The target is the bacterial disulfide bond reductase DsbH.

Target sequence: MKTIISAIMMVMFSMGMNAQNRLENAKKEAMENKELILLSFSGSDWCIPCIKLHKNIIETEDFSKLRSDKIIVYINADFPRNKKNQLSSDIKKENASLADQYNPKGLFPYTLLLDSDGKVVKKWEGLPSENALAFSKEIRDLQQQQTR

Starting binder sequence: ETLREKFEEYQKEYGSSPFTIYNFFQYEIYNNIPEDKREEAFEKLRKKFLKAKENKISEEELFKEMEKFFEKLLKELEKQ

Every structure and outcome here is a computed prediction, untested at the bench.

## Lys12

We put arginine in place of Lys12, in the first helix of a binder that the model cannot yet place reliably on DsbH. Is this mutant predicted to be a worse binder?

No, it is predicted to bind about the same, and its position remains uncertain. Trading one long, positive side chain for another probably changes too little to matter. The starting design stays the current lead.

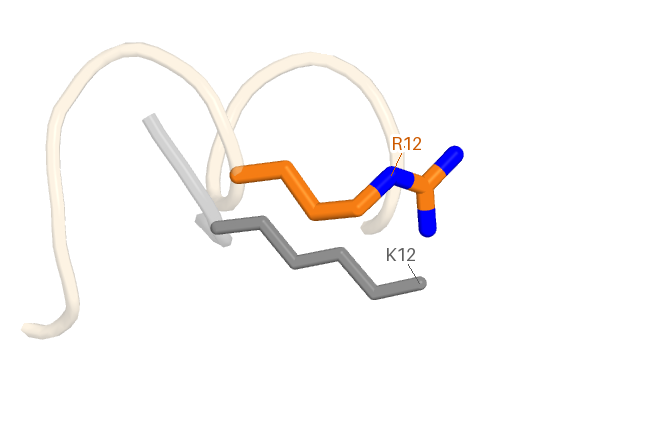
Arginine in place of Lys12, with no target residue near enough to draw; close-ups show old side chains in gray, new ones in orange and target residues in blue. Throughout, dashed lines are the polar contacts of just the one model drawn; the text goes by what most predictions agree on, which may be fewer bonds.

## Gln26

Next comes leucine in place of Gln26, in the binder's second helix, where we have no dependable contacts to consult. How does this mutant fare?

It fares far better in the model and becomes the current lead. The binder now has a definite position, with Leu26 against the target's Phe108. A nonpolar side chain plausibly suits that aromatic neighbor better than an amide does.

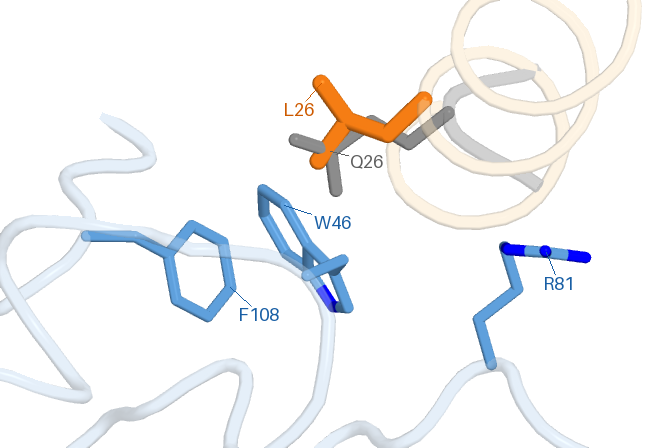
Leucine in place of Gln26, with target residues Trp46, Arg81 and Phe108.

## Tyr14 and Tyr30

Take glutamate in place of Tyr14 and arginine in place of Tyr30. The first tyrosine rests against the target's Phe79, Lys92 and Ala96, the second against its Trp46 and Arg81. Does the binder hold on more or less avidly?

Far less avidly, the prediction suggests, and no reliable complex emerges. Losing two rings, or bringing a positive charge near the target's Arg81, could be responsible, but we cannot divide the blame.

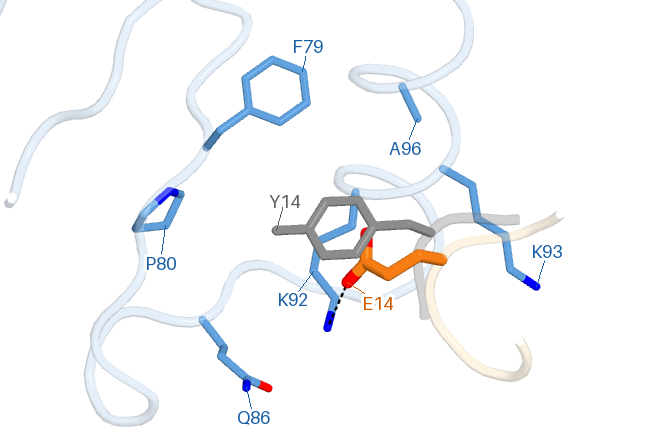
Glutamate in place of Tyr14, with target residues including Phe79, Lys92 and Ala96.

## Thr20 and Arg46

Imagine leucine in place of Thr20 and tyrosine in place of Arg46. Thr20 only grazes the target's Ala96. Arg46, in the third helix, lies along the target's Lys105, Gly106 and Leu107 and hydrogen-bonds to the Lys105 backbone. How would affinity compare with the current lead's?

Predicted affinity is far lower, and the binder's placement becomes uncertain. Arg46 has more contacts to lose, though this pair alone cannot convict it.

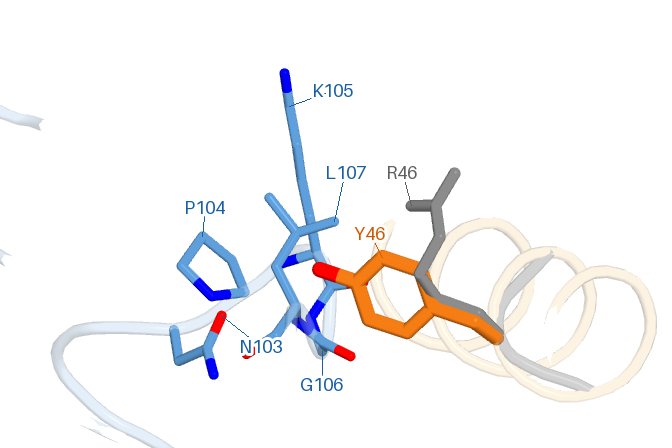
Tyrosine in place of Arg46, overlaid on the earlier design's pose, with the target's Asn103 through Leu107.

## Lys12 and Tyr22

Now try leucine in place of Lys12 and glutamine in place of Tyr22. Lys12 brushes the target's Ser89 and Lys93, while second-helix Tyr22 covers its Gly106 and hydrogen-bonds to that residue's backbone. Does the modelled complex tighten or loosen?

It loosens greatly, leaving no trustworthy arrangement. Glycine exposes backbone on which a flat ring can lie, so we might suspect the loss of Tyr22, although both substitutions remain candidates.

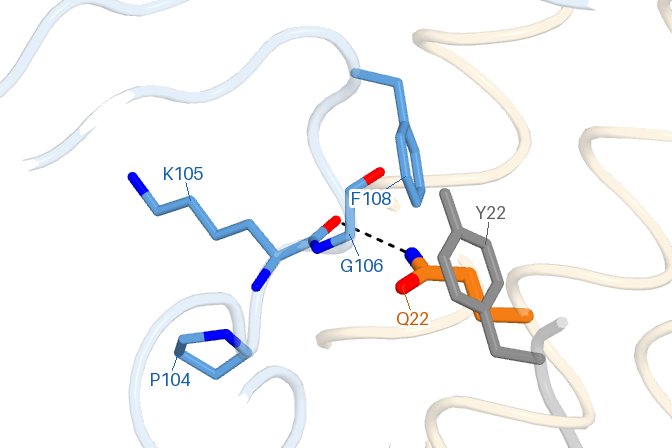
Glutamine in place of Tyr22, with the target's Pro104, Lys105, Gly106 and Phe108.

## Arg46

Consider tyrosine in place of Arg46 alone, at the binder's contact with the target's Lys105 through Leu107. Is the mutant expected to bind worse than the current lead?

Yes, it is expected to bind far worse, with no settled position. This substitution is therefore damaging without any change at Thr20. A rigid ring probably cannot follow the target's loop and reach its backbone as flexible arginine does.

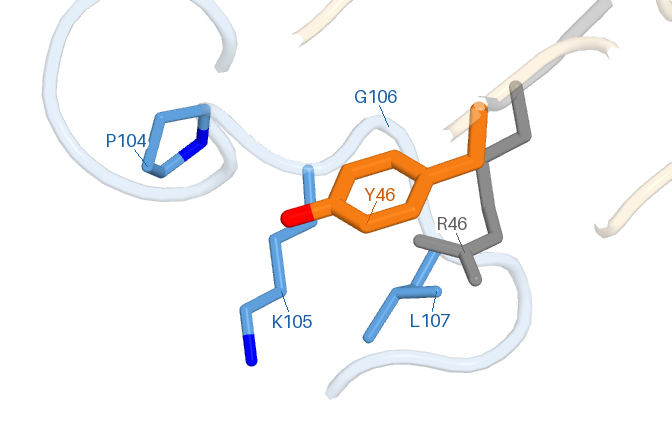
Tyrosine in place of Arg46, with the target's Pro104 through Leu107.

## Phe19 and Phe49

Here we have isoleucine in place of Phe19 and tyrosine in place of Phe49. Phe19, in the second helix, nestles among the target's Phe79, Ala99 and Phe108, and its backbone hydrogen-bonds to the target's Asp100. Phe49, in the third, meets the target's Lys105 and Gly106. How does the pair fare?

Far worse, by prediction; the model no longer finds a convincing fit. Branched isoleucine may fill an aromatic niche poorly, or the added hydroxyl may be awkward, and neither is tested alone.

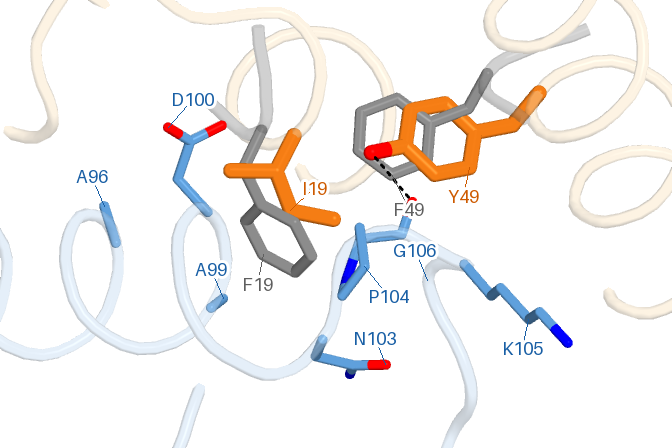
Isoleucine in place of Phe19 and tyrosine in place of Phe49, with target residues including Ala99, Asp100, Lys105 and Gly106.

## Tyr22

Suppose we put arginine in place of Tyr22, the ring that lies on the target's Gly106 and bonds to its backbone. Is binding more or less avid?

Much less avid, the model suggests, and the binder's position is again in doubt. Arginine and glutamine can both donate hydrogen bonds, so their mutants together suggest that the ring's shape matters too.

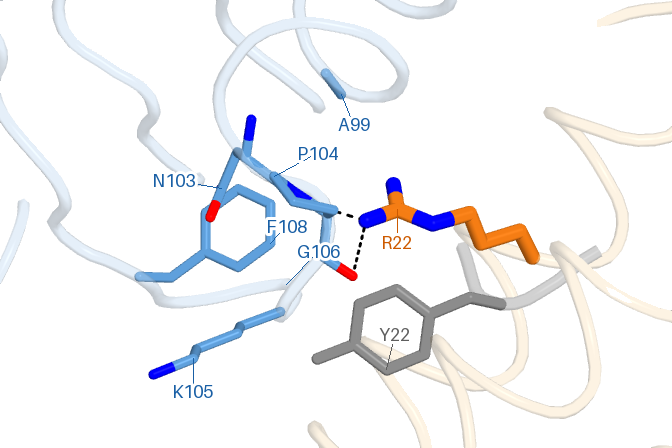
Arginine in place of Tyr22, with target residues including Lys105, Gly106 and Phe108.

## Phe49

Picture the current lead with only tryptophan in place of Phe49, which touches the target's Lys105 and Gly106. What would happen to affinity?

Computed affinity is far higher, and this mutant becomes the current lead. Trp49 keeps both contacts and also reaches the target's Pro104, whose backbone gains a hydrogen bond from the binder's Lys53. The binder's Arg46 gives up touching Gly106. The broader ring probably covers this loop more fully.

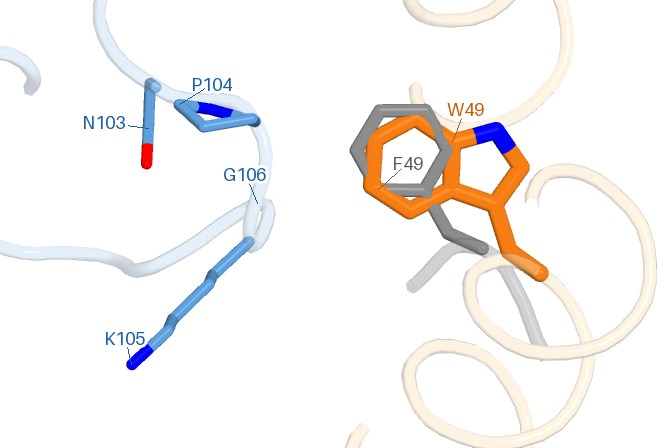
Tryptophan in place of Phe49, with the target's Asn103 through Gly106.

## Tyr14 and Asn31

Let us put arginine in place of Tyr14 and glutamate in place of Asn31. Tyr14 leans on the target's Phe79, Lys92 and Ala96; Asn31 has no lasting contact. Does this tighten or loosen the predicted complex?

It loosens it. Arg14 hydrogen-bonds to the target's Gln86, but of its old partners keeps only Lys92, a like charge. Glu31 stays clear of the target. Lost ring contacts and repulsion are plausible causes, though the substitutions are not separated.

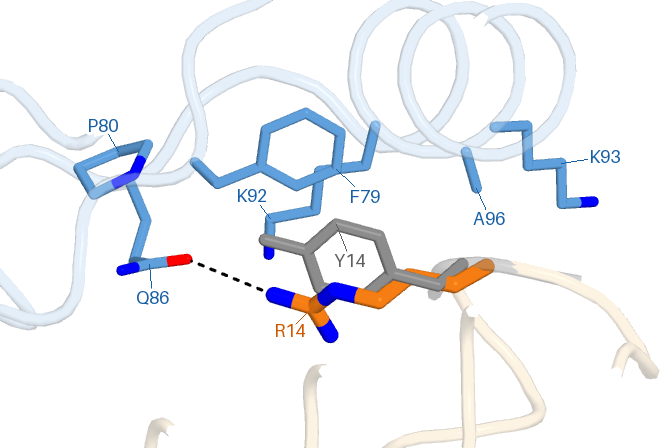
Arginine in place of Tyr14, with target residues including Phe79, Gln86, Lys92 and Ala96.

## Ser17

In the loop after the binder's first helix, we try aspartate in place of Ser17, which hydrogen-bonds to the target's Asp100. Should we expect a worse binder?

Yes, predicted binding is far worse, and no dependable complex forms. Serine can donate a hydrogen bond to a carboxylate, whereas aspartate presumably confronts it with another negative charge.

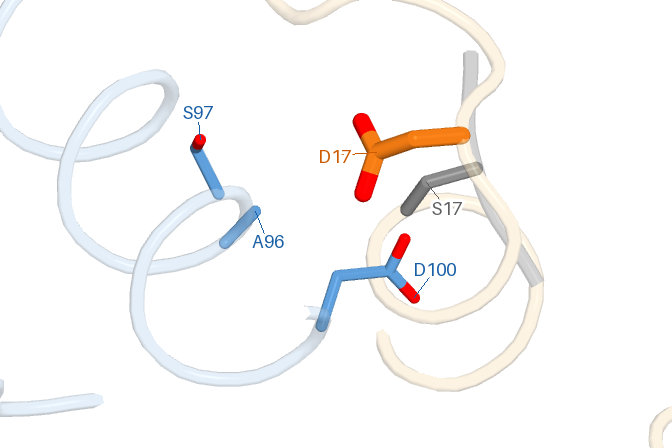
Aspartate in place of Ser17, with the target's Ala96, Ser97 and Asp100.

## Lys12 revisited

Now take leucine in place of Lys12 by itself, where the binder skims the target's Ser89 and Lys93. How does it fare beside the current lead?

About equally in the model, so the lead is unchanged. Leu12 makes the same glancing contacts, suggesting that this side chain matters little. That points to Tyr22 in the earlier pairing, although the lead has since gained Trp49.

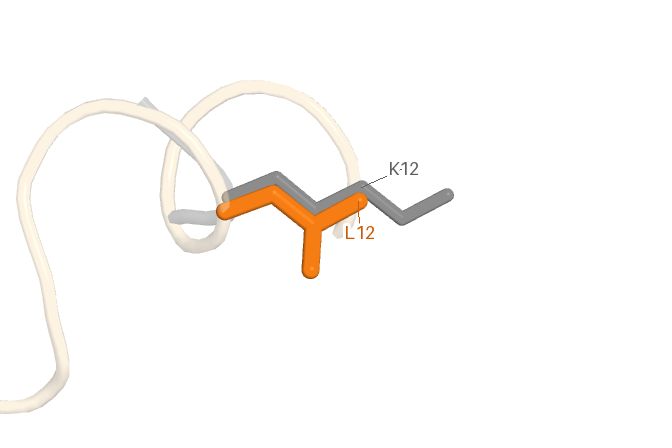
Leucine in place of Lys12, with no target residue near enough to draw.

## Phe19 and Lys53

This mutant has tyrosine in place of Phe19 and leucine in place of Lys53. Phe19 sits among the target's Phe79, Ala99 and Phe108, and Lys53 hydrogen-bonds to the backbone of its Pro104. Is the binder more or less avid?

Far less avid, according to the prediction, with no clear placement. A hydroxyl may be unwelcome in that nonpolar niche, and leucine's side chain cannot make lysine's hydrogen bond. Either could explain the result.

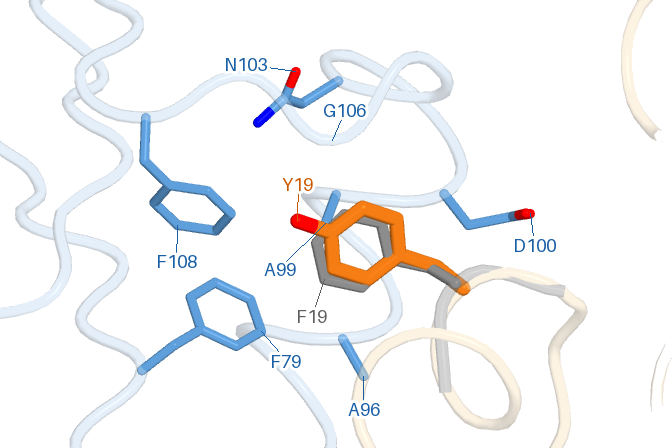
Tyrosine in place of Phe19, with target residues including Phe79, Ala99, Asp100 and Phe108.

## Tyr27 and Asn32

Imagine aspartate in place of Tyr27 and glutamate in place of Asn32. Tyr27, in the second helix, rests on the target's Arg81; Asn32 has no regular partner. Where would affinity stand against the current lead's?

Far higher, as modelled, and we carry both substitutions forward. Asp27 forms a salt bridge with Arg81, while Glu32 stays out of contact. The charge pairing is the likelier cause, though it is not isolated.

Other contacts shift too. The binder's Lys12 backbone gains a hydrogen bond to the target's Lys93, and the binder's Ser17 and Phe19 settle against Asp100, with Ser17 losing its hydrogen bond. Tyr14 and Leu26 part from the target's Phe79 and Phe108, respectively.

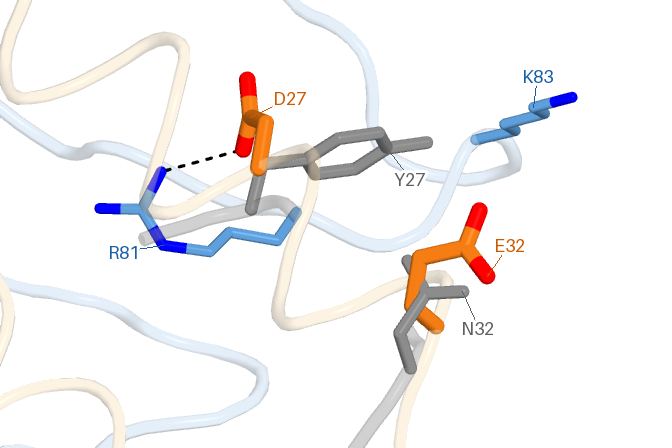
Aspartate in place of Tyr27 and glutamate in place of Asn32, with the target's Arg81 and Lys83.

## Tyr30

What about phenylalanine in place of Tyr30, the second-helix ring against the target's Trp46 and Arg81? Does the computed complex tighten or loosen?

Neither, to any real degree, and the current lead keeps its tyrosine. Phe30 retains both contacts and adds the target's Asn82, so the hydroxyl appears dispensable.

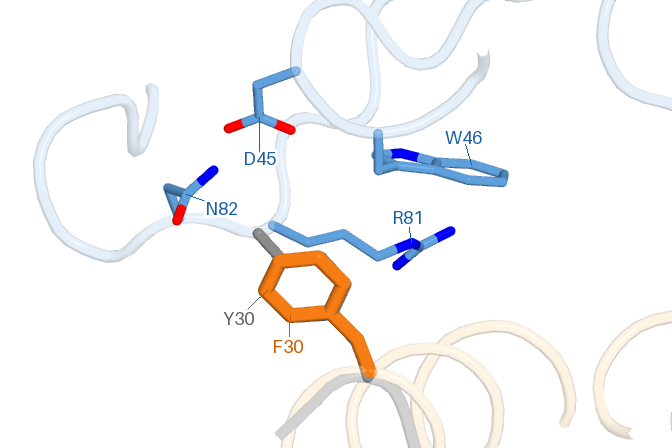
Phenylalanine in place of Tyr30, with the target's Asp45, Trp46, Arg81 and Asn82.

## Asp27 and Tyr30

Next, put lysine in place of Asp27 and alanine in place of Tyr30. Both original residues engage the target's Arg81, Asp27 through a salt bridge, and Tyr30 also touches the target's Trp46. Is this predicted to be a worse binder?

Yes, far worse. Lys27 hardly reaches Arg81, and Ala30 keeps that contact but loses Trp46. The binder's Asn23 also loses its hydrogen bond to Arg81, and the binder's positive Arg38 comes close to that arginine. Charge reversal and ring removal could both contribute.

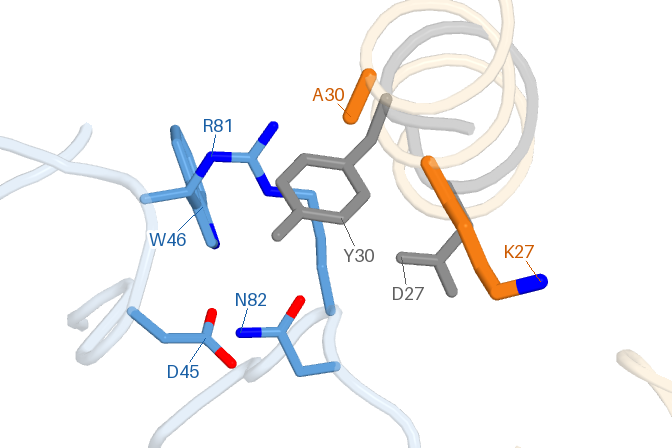
Lysine in place of Asp27 and alanine in place of Tyr30, with the target's Asp45, Trp46, Arg81 and Asn82.

## Thr20

Consider tryptophan in place of Thr20, a second-helix residue in faint contact with the target's Ala96. How does this mutant fare?

It fares worse in the prediction, even though Trp20 presses against the target's Lys92, Lys93 and Ala96. The binder's Glu13 and Tyr14 make new contacts, but Glu13 loses a salt bridge to Lys92, Tyr14 leaves Ala96, and the Lys12 backbone releases Lys93. The bulky ring seems to displace the first helix at a net cost.

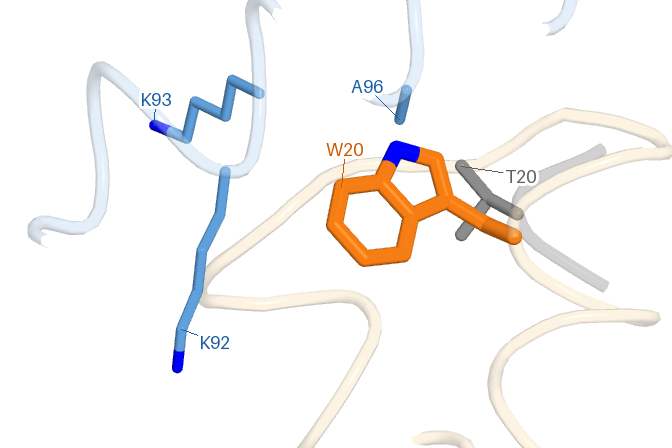
Tryptophan in place of Thr20, with the target's Lys92, Lys93 and Ala96.

## What DsbH asks of a binder

The best design has leucine in place of Gln26, aspartate in place of Tyr27, glutamate in place of Asn32 and tryptophan in place of Phe49. It is predicted to bind far better than the start, with a confidently modelled interface.

Final binder sequence: ETLREKFEEYQKEYGSSPFTIYNFFLDEIYNEIPEDKREEAFEKLRKKWLKAKENKISEEELFKEMEKFFEKLLKELEKQ

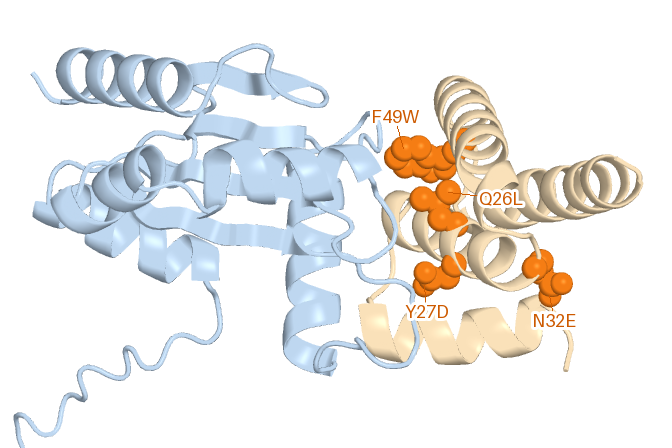
The final complex, with the target pale blue, the binder pale orange and side chains that differ from the start as orange spheres.

Along the target's loop from Pro104 to Leu107, the predictions favor broad rings and donors that reach the backbone: the binder's Tyr22, Trp49, Arg46 and Lys53. Around the target's Trp46 and Arg81, they favor nonpolar leucine at binder position 26, an acid at 27 and an aromatic ring at 30, with Asn23 adding a hydrogen bond.

They also favor keeping the binder's Phe19 among the target's Phe79, Ala99 and Phe108, a small neutral Ser17 beside its Asp100, and Glu13 and Tyr14 against its Lys92. The evidence at binder positions 14, 19, 27 and 53 rests on paired substitutions and contacts, so it is less certain.

The predictions argue against an acid facing the target's Asp100, positive charges facing its Arg81 or Lys92, arginine at binder position 22, tyrosine at 46, and enough bulk at 20 to disturb the first helix.